Mutating a nanobody against a Microcystis DUF5615 protein

A tryptophan, set in a strand, is the only aromatic residue at this site on a DUF5615 domain-containing protein from Microcystis. Around it, helices, strands and loops present a mixture of aliphatic and charged side chains. The binder is a nanobody (VHH), and each chain is numbered sequentially as shown, not by an antibody scheme. All structures here are modeled, and every effect on binding is an estimate that no experiment has tested.

Target sequence: MTQTEEPDTEIFQVAKAQRAILMTKDSDFVDLVERLGSPPQIIWLTCGNTSNARLREILSETLPRALELLAAGETLVEISGD

Starting nanobody: QVQLVESGGGLVQAGGSLRLSCAASGFTIRIHRLYWYRQAPGKEREWVAAISSFRGTTEYADSVKGRFTISRDNAKNTVYLQMNSLKPEDTAVYYCYVPRIRDYWGQGTQVTVSA

Here is the predicted structure of the unmutated complex.
Amino acid sequence: MTQTEEPDTEIFQVAKAQRAILMTKDSDFVDLVERLGSPPQIIWLTCGNTSNARLREILSETLPRALELLAAGETLVEISGD
Amino acid sequence: QVQLVESGGGLVQAGGSLRLSCAASGFTIRIHRLYWYRQAPGKEREWVAAISSFRGTTEYADSVKGRFTISRDNAKNTVYLQMNSLKPEDTAVYYCYVPRIRDYWGQGTQVTVSA
């Protein structure tokens, strides 16, 4: 790893090596997975600027279904909170 | 808000072809796997075809392999089903489907194949 790479690229490569699910609000990871492929799989949070308490509520309601979709083979699942 | 609208169904003779379209609004299809399902009268809704996000990898039910082709045009936010060599057994209402946190189904388009 060198200082010439973007931080998002570094995070992506670590997540790829670990075959991780990467949860992020950052759309750069959507572009990275489109270009470089899975793994990692992505949970993309588009629920906007929310409190930590509100985010926990959204995730408690939506994460089980999101994990089902990823297990079924989805590369990316969007959680919008609506 | 989120909406899927199928079109292109109709009445066709056996051996004929139809091209179905499913226009999406309220979201972009780019990141989603997309599906076609169908339901014949008195039967359960059954899977027909799927196309992955990004790479566009396709899968088909055995009953339609070699005859049907699913495709997507992300710029038009639309998924298609090209149906060739149609048989009376293909008669059904055809639905497009996107699996999200809340599943979305289109309203369906009727395909009728006469002998």
């Amino acid at each position: 790893m060198t200082q010439t790479e973007e931080p998002d690229t570094e995070i992506f490569q670590v997540a790829k090596a670990q075959r991780a699910i990467l949860m992020t609000k950052d759309s750069d990871f959507v572009d990275l997975v489109e270009r470089l492929g899975s793994p990692p799989q992505i949970i993309w949070l588009t629920c906007g600027n929310t409190s930590n308490a509100r985010l926990r509520e959204i995730l408690s309601e939506t994460l089980p279904r999101a994990l089902e979709l990823l297990a079924a083979g989805e590369t990316l699942v969007e959680i919008s909170g609506d | 808000q989120v909406q899927l609208v199928e079109s292109g169904g109709g009445l066709v003779q056996a051996g004929g072809s139809l091209r179905l379209s499913c226009a999406a609004s309220g979201f972009t299809i780019r990141i989603h796997r997309l599906y076609w399902y169908r339901q014949a009268p008195g039967k359960e809704r059954e899977w027909v075809a799927a196309i992955s996000s990004f790479r566009g990898t396709t899968e088909y039910a055995d009953s339609v392999k070699g005859r049907f082709t699913i495709s997507r045009d992300n710029a038009k936010n639309t998924v298609y089903l090209q149906m060739n060599s149609l048989k009376p057994e293909d008669t059904a209402v055809y639905y497009c489907y996107v699996p999200r946190i809340r599943d979305y189904w289109g309203q369906g388009t009727q395909v009728t194949v006469s002998a």

At the start, the binder's CDR1 pairs Arg30 with target Asp31 and Glu34 and rests Ile31 against target Trp44 and Leu76. In CDR2, Phe54 lies against target Val33, Glu34 and Thr75. In CDR3, Arg100 forms a salt bridge with target Glu78 and a backbone hydrogen bond to target Arg65, Ile101 contacts target Thr62, Arg65, Ala66 and Ile79, and Asp103 pairs with that same Arg65. All mutations are in the binder, and each mutant is built from and compared with the baseline, the best design so far.

1. Do F54K and P99I together make the nanobody bind the target better? Result: No, it is predicted to bind far worse, and the baseline stays. In the baseline, the Phe54 ring lies against target Val33, Glu34 and Thr75, while Pro99 in CDR3 only grazes target Arg65, Leu69 and Glu74. The mutant cannot be placed reliably on the target, so its contacts are unknown. Lysine may suit a partly nonpolar patch poorly, and removing proline may loosen CDR3, but the two effects cannot be separated.

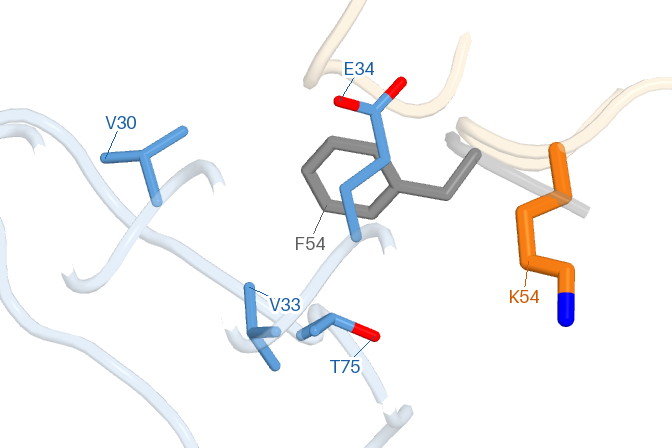
F54K near target Val30, Val33, Glu34 and Thr75, with the mutant laid onto the baseline's pose, the old side chain in gray, the new one in orange and target residues in blue. Throughout, dashed lines are the polar contacts of just the one model drawn; some don't hold up in repeat predictions, and the text doesn't count them.

2. Does R100W raise binding? Result: It does in the prediction, and this mutant becomes the baseline. Trp100 gives up arginine's salt bridge with target Glu78, but it lies against that residue, hydrogen-bonds to its backbone and keeps the backbone hydrogen bond to target Arg65. Elsewhere, binder Ile31 reaches target Glu78 and binder Phe54 reaches target Val30, while binder Ile101 loses touch with target Arg65. A broad ring that can also donate a hydrogen bond seems worth more here than a charge pair, which may have to compete with water.

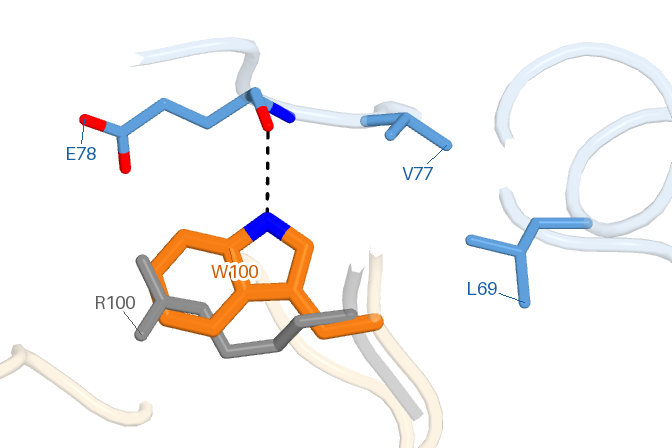
R100W beside target Leu69, Val77 and Glu78.

3. Is the combination of F54R, R55V and Y97I expected to increase affinity? Result: No, a large decrease is expected, and the baseline is kept. Before the change, Phe54 covers target Val30, Val33, Glu34, Thr75 and Leu76, its CDR2 neighbor Arg55 has no lasting contact, and Tyr97 in CDR3 just brushes target Arg65. Afterward, no dependable binding arrangement emerges. As in mutant 1, a positive charge replaces the ring on a largely nonpolar surface. That is a plausible cause, though the other two mutations could also be responsible.

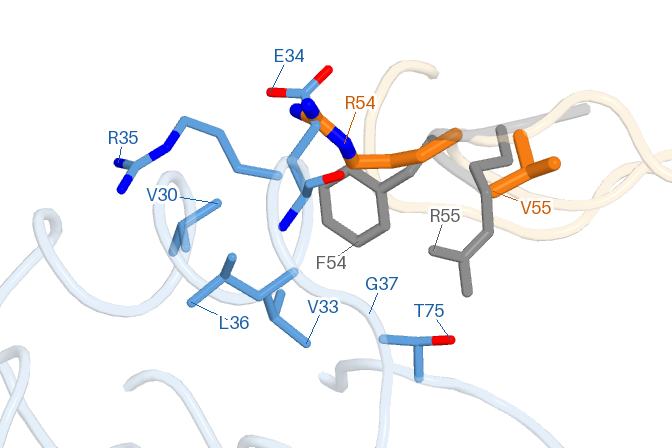
F54R and R55V near target Val30, Val33, Glu34, Arg35 and Thr75, with the mutant laid onto the baseline's pose.

4. Can the P99R mutant out-bind the baseline? Result: No, it is predicted to fall far short and is set aside. Pro99 makes only glancing contact with target Arg65, Leu69 and Glu74, yet with arginine there the model no longer settles on a trustworthy complex. So little contact does not explain so large a loss. Proline restricts the backbone, and in this sequence it may help hold CDR3 in shape.

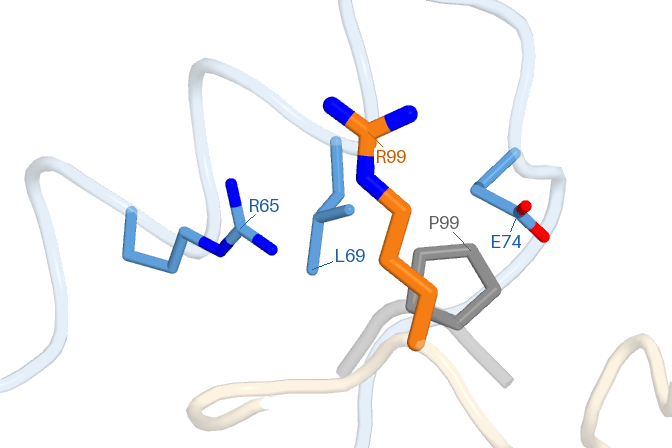
P99R beside target Arg65, Leu69 and Glu74.

5. Do I31T, F54L and P99R together cost anything in binding? Result: No, the mutant gains predicted binding and becomes the baseline with all three mutations. Binder Thr31 keeps isoleucine's contacts with target Trp44 and Leu76 but leaves target Glu78, which binder His32 now touches. Leu54 covers less than phenylalanine does, retaining target Glu34 and Leu76, and Arg99 rests against target Leu69. Binder Arg55 gains a hydrogen bond to the backbone of target Arg35, and binder Ile101 returns to target Arg65, while binder Arg33 loses a hydrogen bond to the backbone of target Gly73. P99R alone is strongly unfavorable in mutant 4, so its effect depends on context. The smaller side chains at 31 and 54 may let the loops settle differently, but no single mutation can claim the gain.

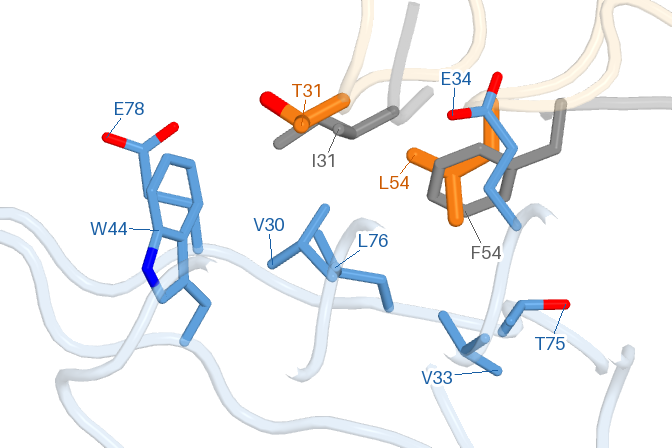
F54L and I31T among target Val30, Val33, Glu34, Trp44, Leu76 and Glu78.

6. How does binding shift, if at all, with T28S and S52A? Result: It shifts upward in the prediction, and both mutations enter the baseline. Thr28 in CDR1 only skims target Glu78, and Ser28 has no persistent contact. Position 52 in CDR2 has none as either serine or alanine. The contacts therefore do not explain the gain, although trimming these side chains might subtly alter the loops.

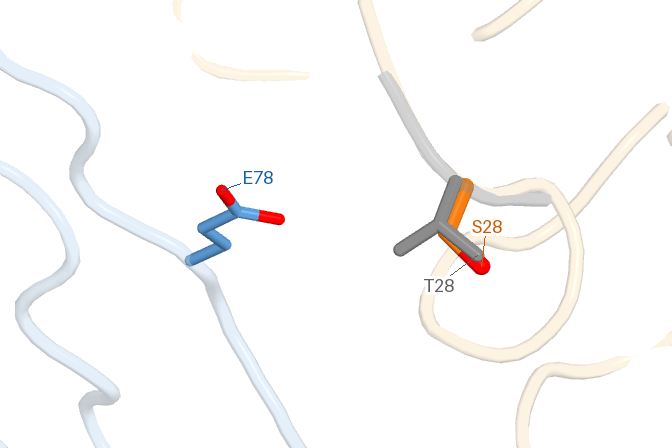
T28S near target Glu78.

7. Do T31Y, W100H and I101N make the nanobody bind better? Result: No, modeled binding is much worse, and the baseline stands. Three contacting residues change at once: Thr31 against target Trp44 and Leu76, Trp100 against target Glu78, and Ile101 against target Thr62, Arg65 and Ala66. The mutant has no well-defined position on the target. Tyrosine may crowd the first spot, histidine offers a smaller ring at the second, and asparagine brings a polar group to the third. Any of these could account for the loss.

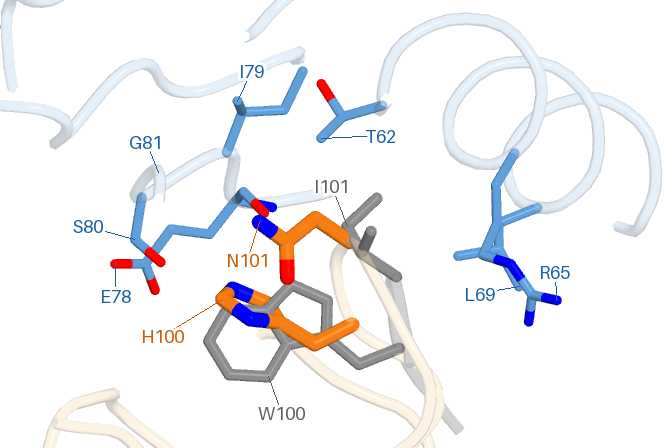
I101N and W100H near target Thr62, Arg65, Leu69, Glu78 and Ile79.

8. Does R33F raise binding? Result: It does not; it sharply lowers predicted binding and is not kept. Binder Arg33, in CDR1, both lies against target Glu74 and forms a salt bridge with it. Phe33 preserves the touch but cannot pair with the acid. This suggests that the charge matters at this position and that bulk cannot stand in for it.

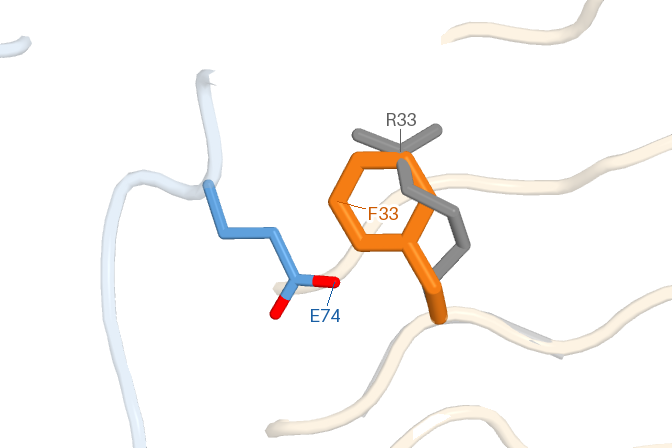
R33F beside target Glu74.

9. Is R99Q expected to increase affinity? Result: No, essentially no change is expected, so the baseline keeps Arg99. That arginine touches target Leu69 but also sits close to the like charge of target Arg65. Gln99 keeps the leucine contact and removes the charge. The tie suggests that the repulsion is mild, or that its relief is offset by a loss elsewhere.

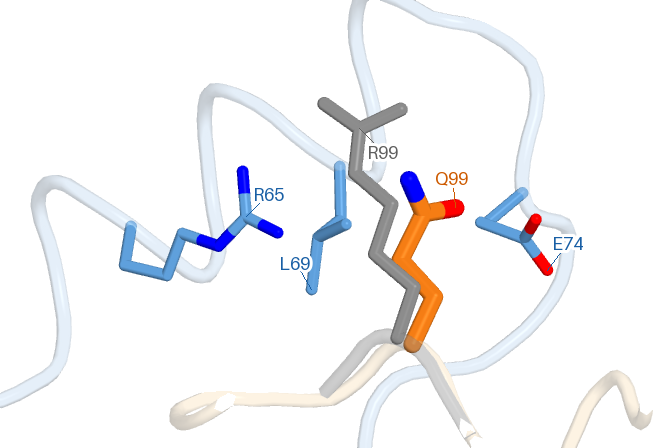
R99Q near target Arg65, Leu69 and Glu74.

10. Can the R33E mutant out-bind the baseline? Result: No, it falls well short in the prediction and is dropped. The salt bridge from binder Arg33 to target Glu74 gives way to two acids close together, and binder Leu54 also loses its contact with target Leu76. Both a neutral ring and a negative charge fare badly at position 33, which supports the inference that Glu74 favors a positive partner.

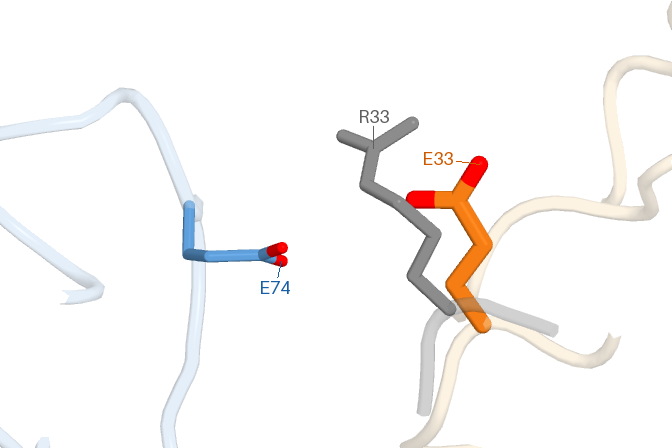
R33E beside target Glu74.

11. Does T31D cost anything in binding? Result: Yes, a great deal of predicted binding is lost, and Thr31 stays. The threonine sits against target Trp44 and Leu76. With aspartate, the nanobody is modeled in a different orientation, where binder Asp31 forms a salt bridge with target Arg65 and touches target Leu69. The original nonpolar spot accepts isoleucine or threonine but probably disfavors a charge that must shed water to enter. The new salt bridge belongs to a poorer arrangement overall.

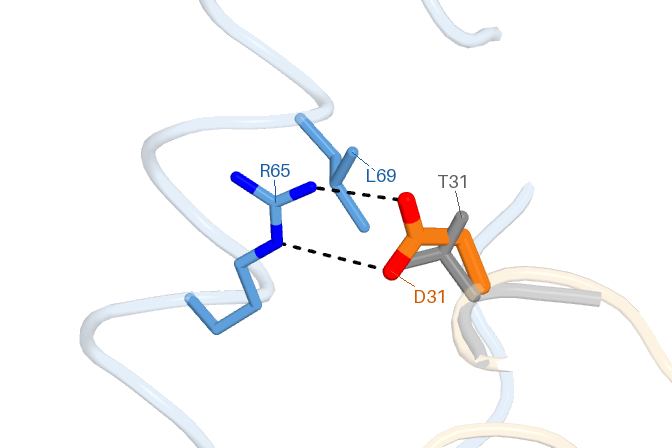
T31D near target Arg65 and Leu69, with the baseline nanobody laid onto the mutant's pose.

12. How does binding shift, if at all, with H32N and L54V? Result: It shifts steeply downward in the model, leaving the baseline unchanged. Binder His32 rests against target Glu78, which Asn32 hardly reaches. The shorter Val54 keeps target Glu34 but trades target Leu76 for target Val33. Binder Thr31 gains a hydrogen bond to Glu78, evidently without making up the difference. Lost reach at either mutated position could be the cause.

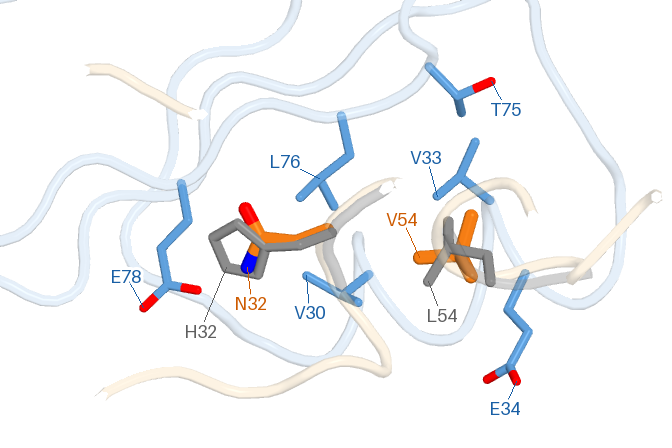
L54V and H32N near target Val33, Glu34, Leu76 and Glu78.

13. Does R99H make the nanobody bind better? Result: No, it is predicted to bind worse and is not carried forward. His99 keeps the contact with target Leu69 and replaces the like-charge encounter with target Arg65 by a hydrogen bond. That looks favorable, so the contacts do not explain the decline. Since glutamine ties with arginine, this baseline may accommodate a flexible side chain at 99 more easily than a ring.

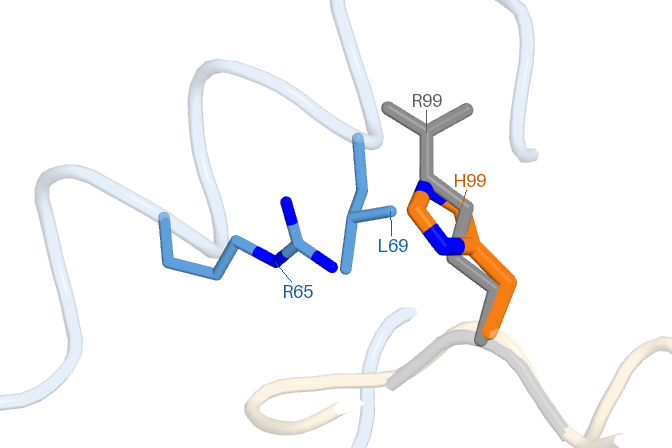
R99H beside target Arg65 and Leu69.

14. Does I101E raise binding? Result: It does not; predicted binding drops heavily, and Ile101 remains. The isoleucine nestles against target Thr62, Arg65 and Ala66, whereas the glutamate mutant yields no credible placement. An acid might seem a good match for Arg65, but binder Asp103 already pairs with that residue. Position 101 more likely needs a nonpolar side chain to lie along the helix.

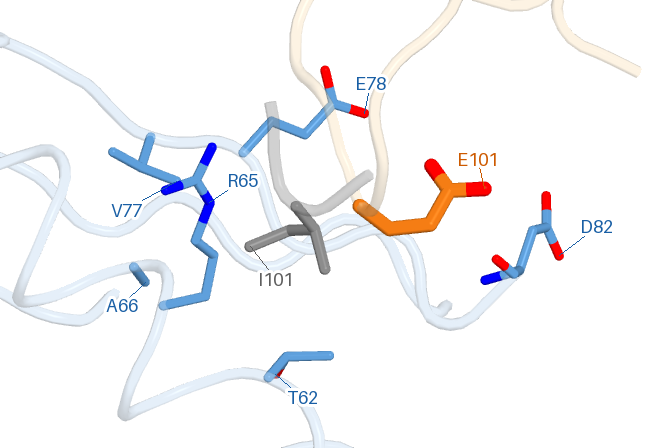
I101E near target Thr62, Arg65, Ala66 and Glu78, with the mutant laid onto the baseline's pose.

15. Is the combination of R30D, R99T and I101W expected to increase affinity? Result: No, a large decrease is expected, and none of the three is kept. The model cannot locate this mutant on the target with any certainty. R30D puts an acid where binder Arg30 pairs with target Asp31 and Glu34. R99T shortens the side chain touching target Leu69, and I101W brings a much larger one to target Thr62, Arg65 and Ala66. Repulsion and crowding are both plausible, but neither is isolated.

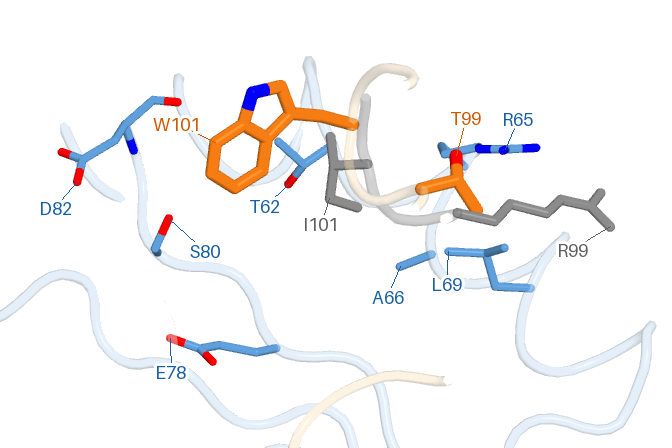
I101W and R99T near target Thr62, Arg65, Ala66 and Leu69, with the mutant laid onto the baseline's pose.

16. Can the mutant carrying H32N and R55H out-bind the baseline? Result: No, it is computed to fall far short, and the baseline holds. Binder Arg55 hydrogen-bonds to the backbone of target Glu34 and Arg35, while His55 merely brushes Glu34. As in mutant 12, binder Asn32 draws back from target Glu78 and binder Thr31 gains a hydrogen bond to it. Binder Ile101 also loses target Arg65 and Ala66. Appearing in both of these mutants makes H32N a suspect, but it is never tried alone.

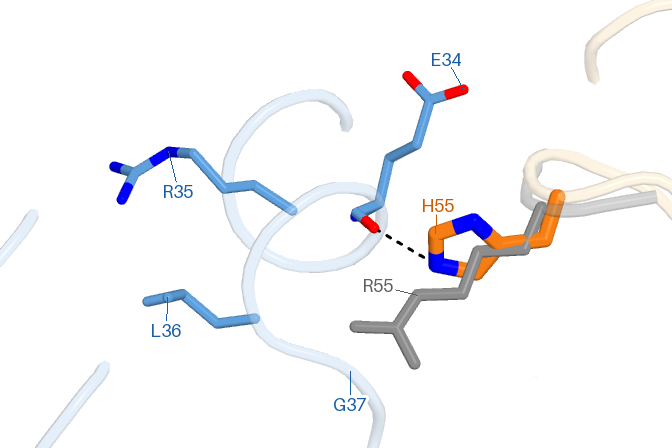
R55H near target Glu34, Arg35, Leu36 and Gly37.

The best design overall is mutant 6, which carries T28S, I31T, S52A, F54L, P99R and R100W. It is predicted to bind far better than the starting nanobody, and its interface is modeled with confidence.

Final nanobody: QVQLVESGGGLVQAGGSLRLSCAASGFSIRTHRLYWYRQAPGKEREWVAAIASLRGTTEYADSVKGRFTISRDNAKNTVYLQMNSLKPEDTAVYYCYVRWIRDYWGQGTQVTVSA

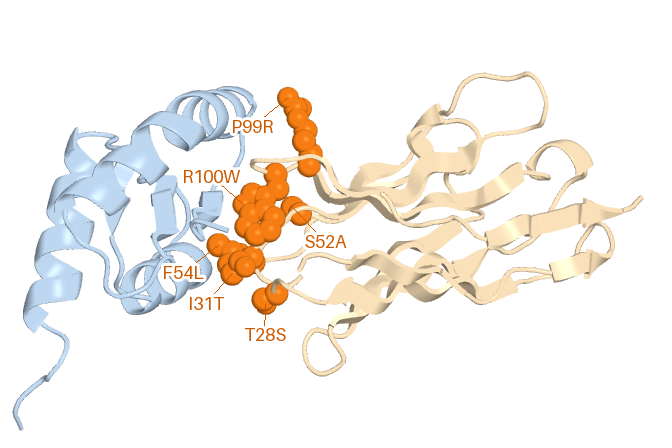
The whole final complex, with the target in pale blue, the nanobody in pale orange and side chains that differ from the start as orange spheres.

For this target, the predictions favor charge pairs combined with well-fitted nonpolar contacts. Single mutations give the clearest support to three binder residues: Arg33 opposite target Glu74, Trp100 against target Glu78, and nonpolar Ile101 along the helix bearing target Thr62, Arg65 and Ala66. Binder position 31 suits a compact, uncharged side chain against target Trp44 and Leu76. Position 99 accepts arginine or glutamine beside target Leu69, provided the accompanying mutations are in place.

The other preferences rest on combined mutations or modeled contacts alone. They are binder Arg30 for target Asp31 and Glu34, binder His32 for target Glu78, a hydrophobic residue at binder position 54 that reaches target Leu76, binder Arg55 for the backbone of target Glu34 and Arg35, and binder Asp103 for target Arg65. The predictions argue against acids at binder positions 31, 33 and 101, against losing the positive charge at 33, against histidine at 99 and, less certainly, against a positive charge at 54 or asparagine at 32.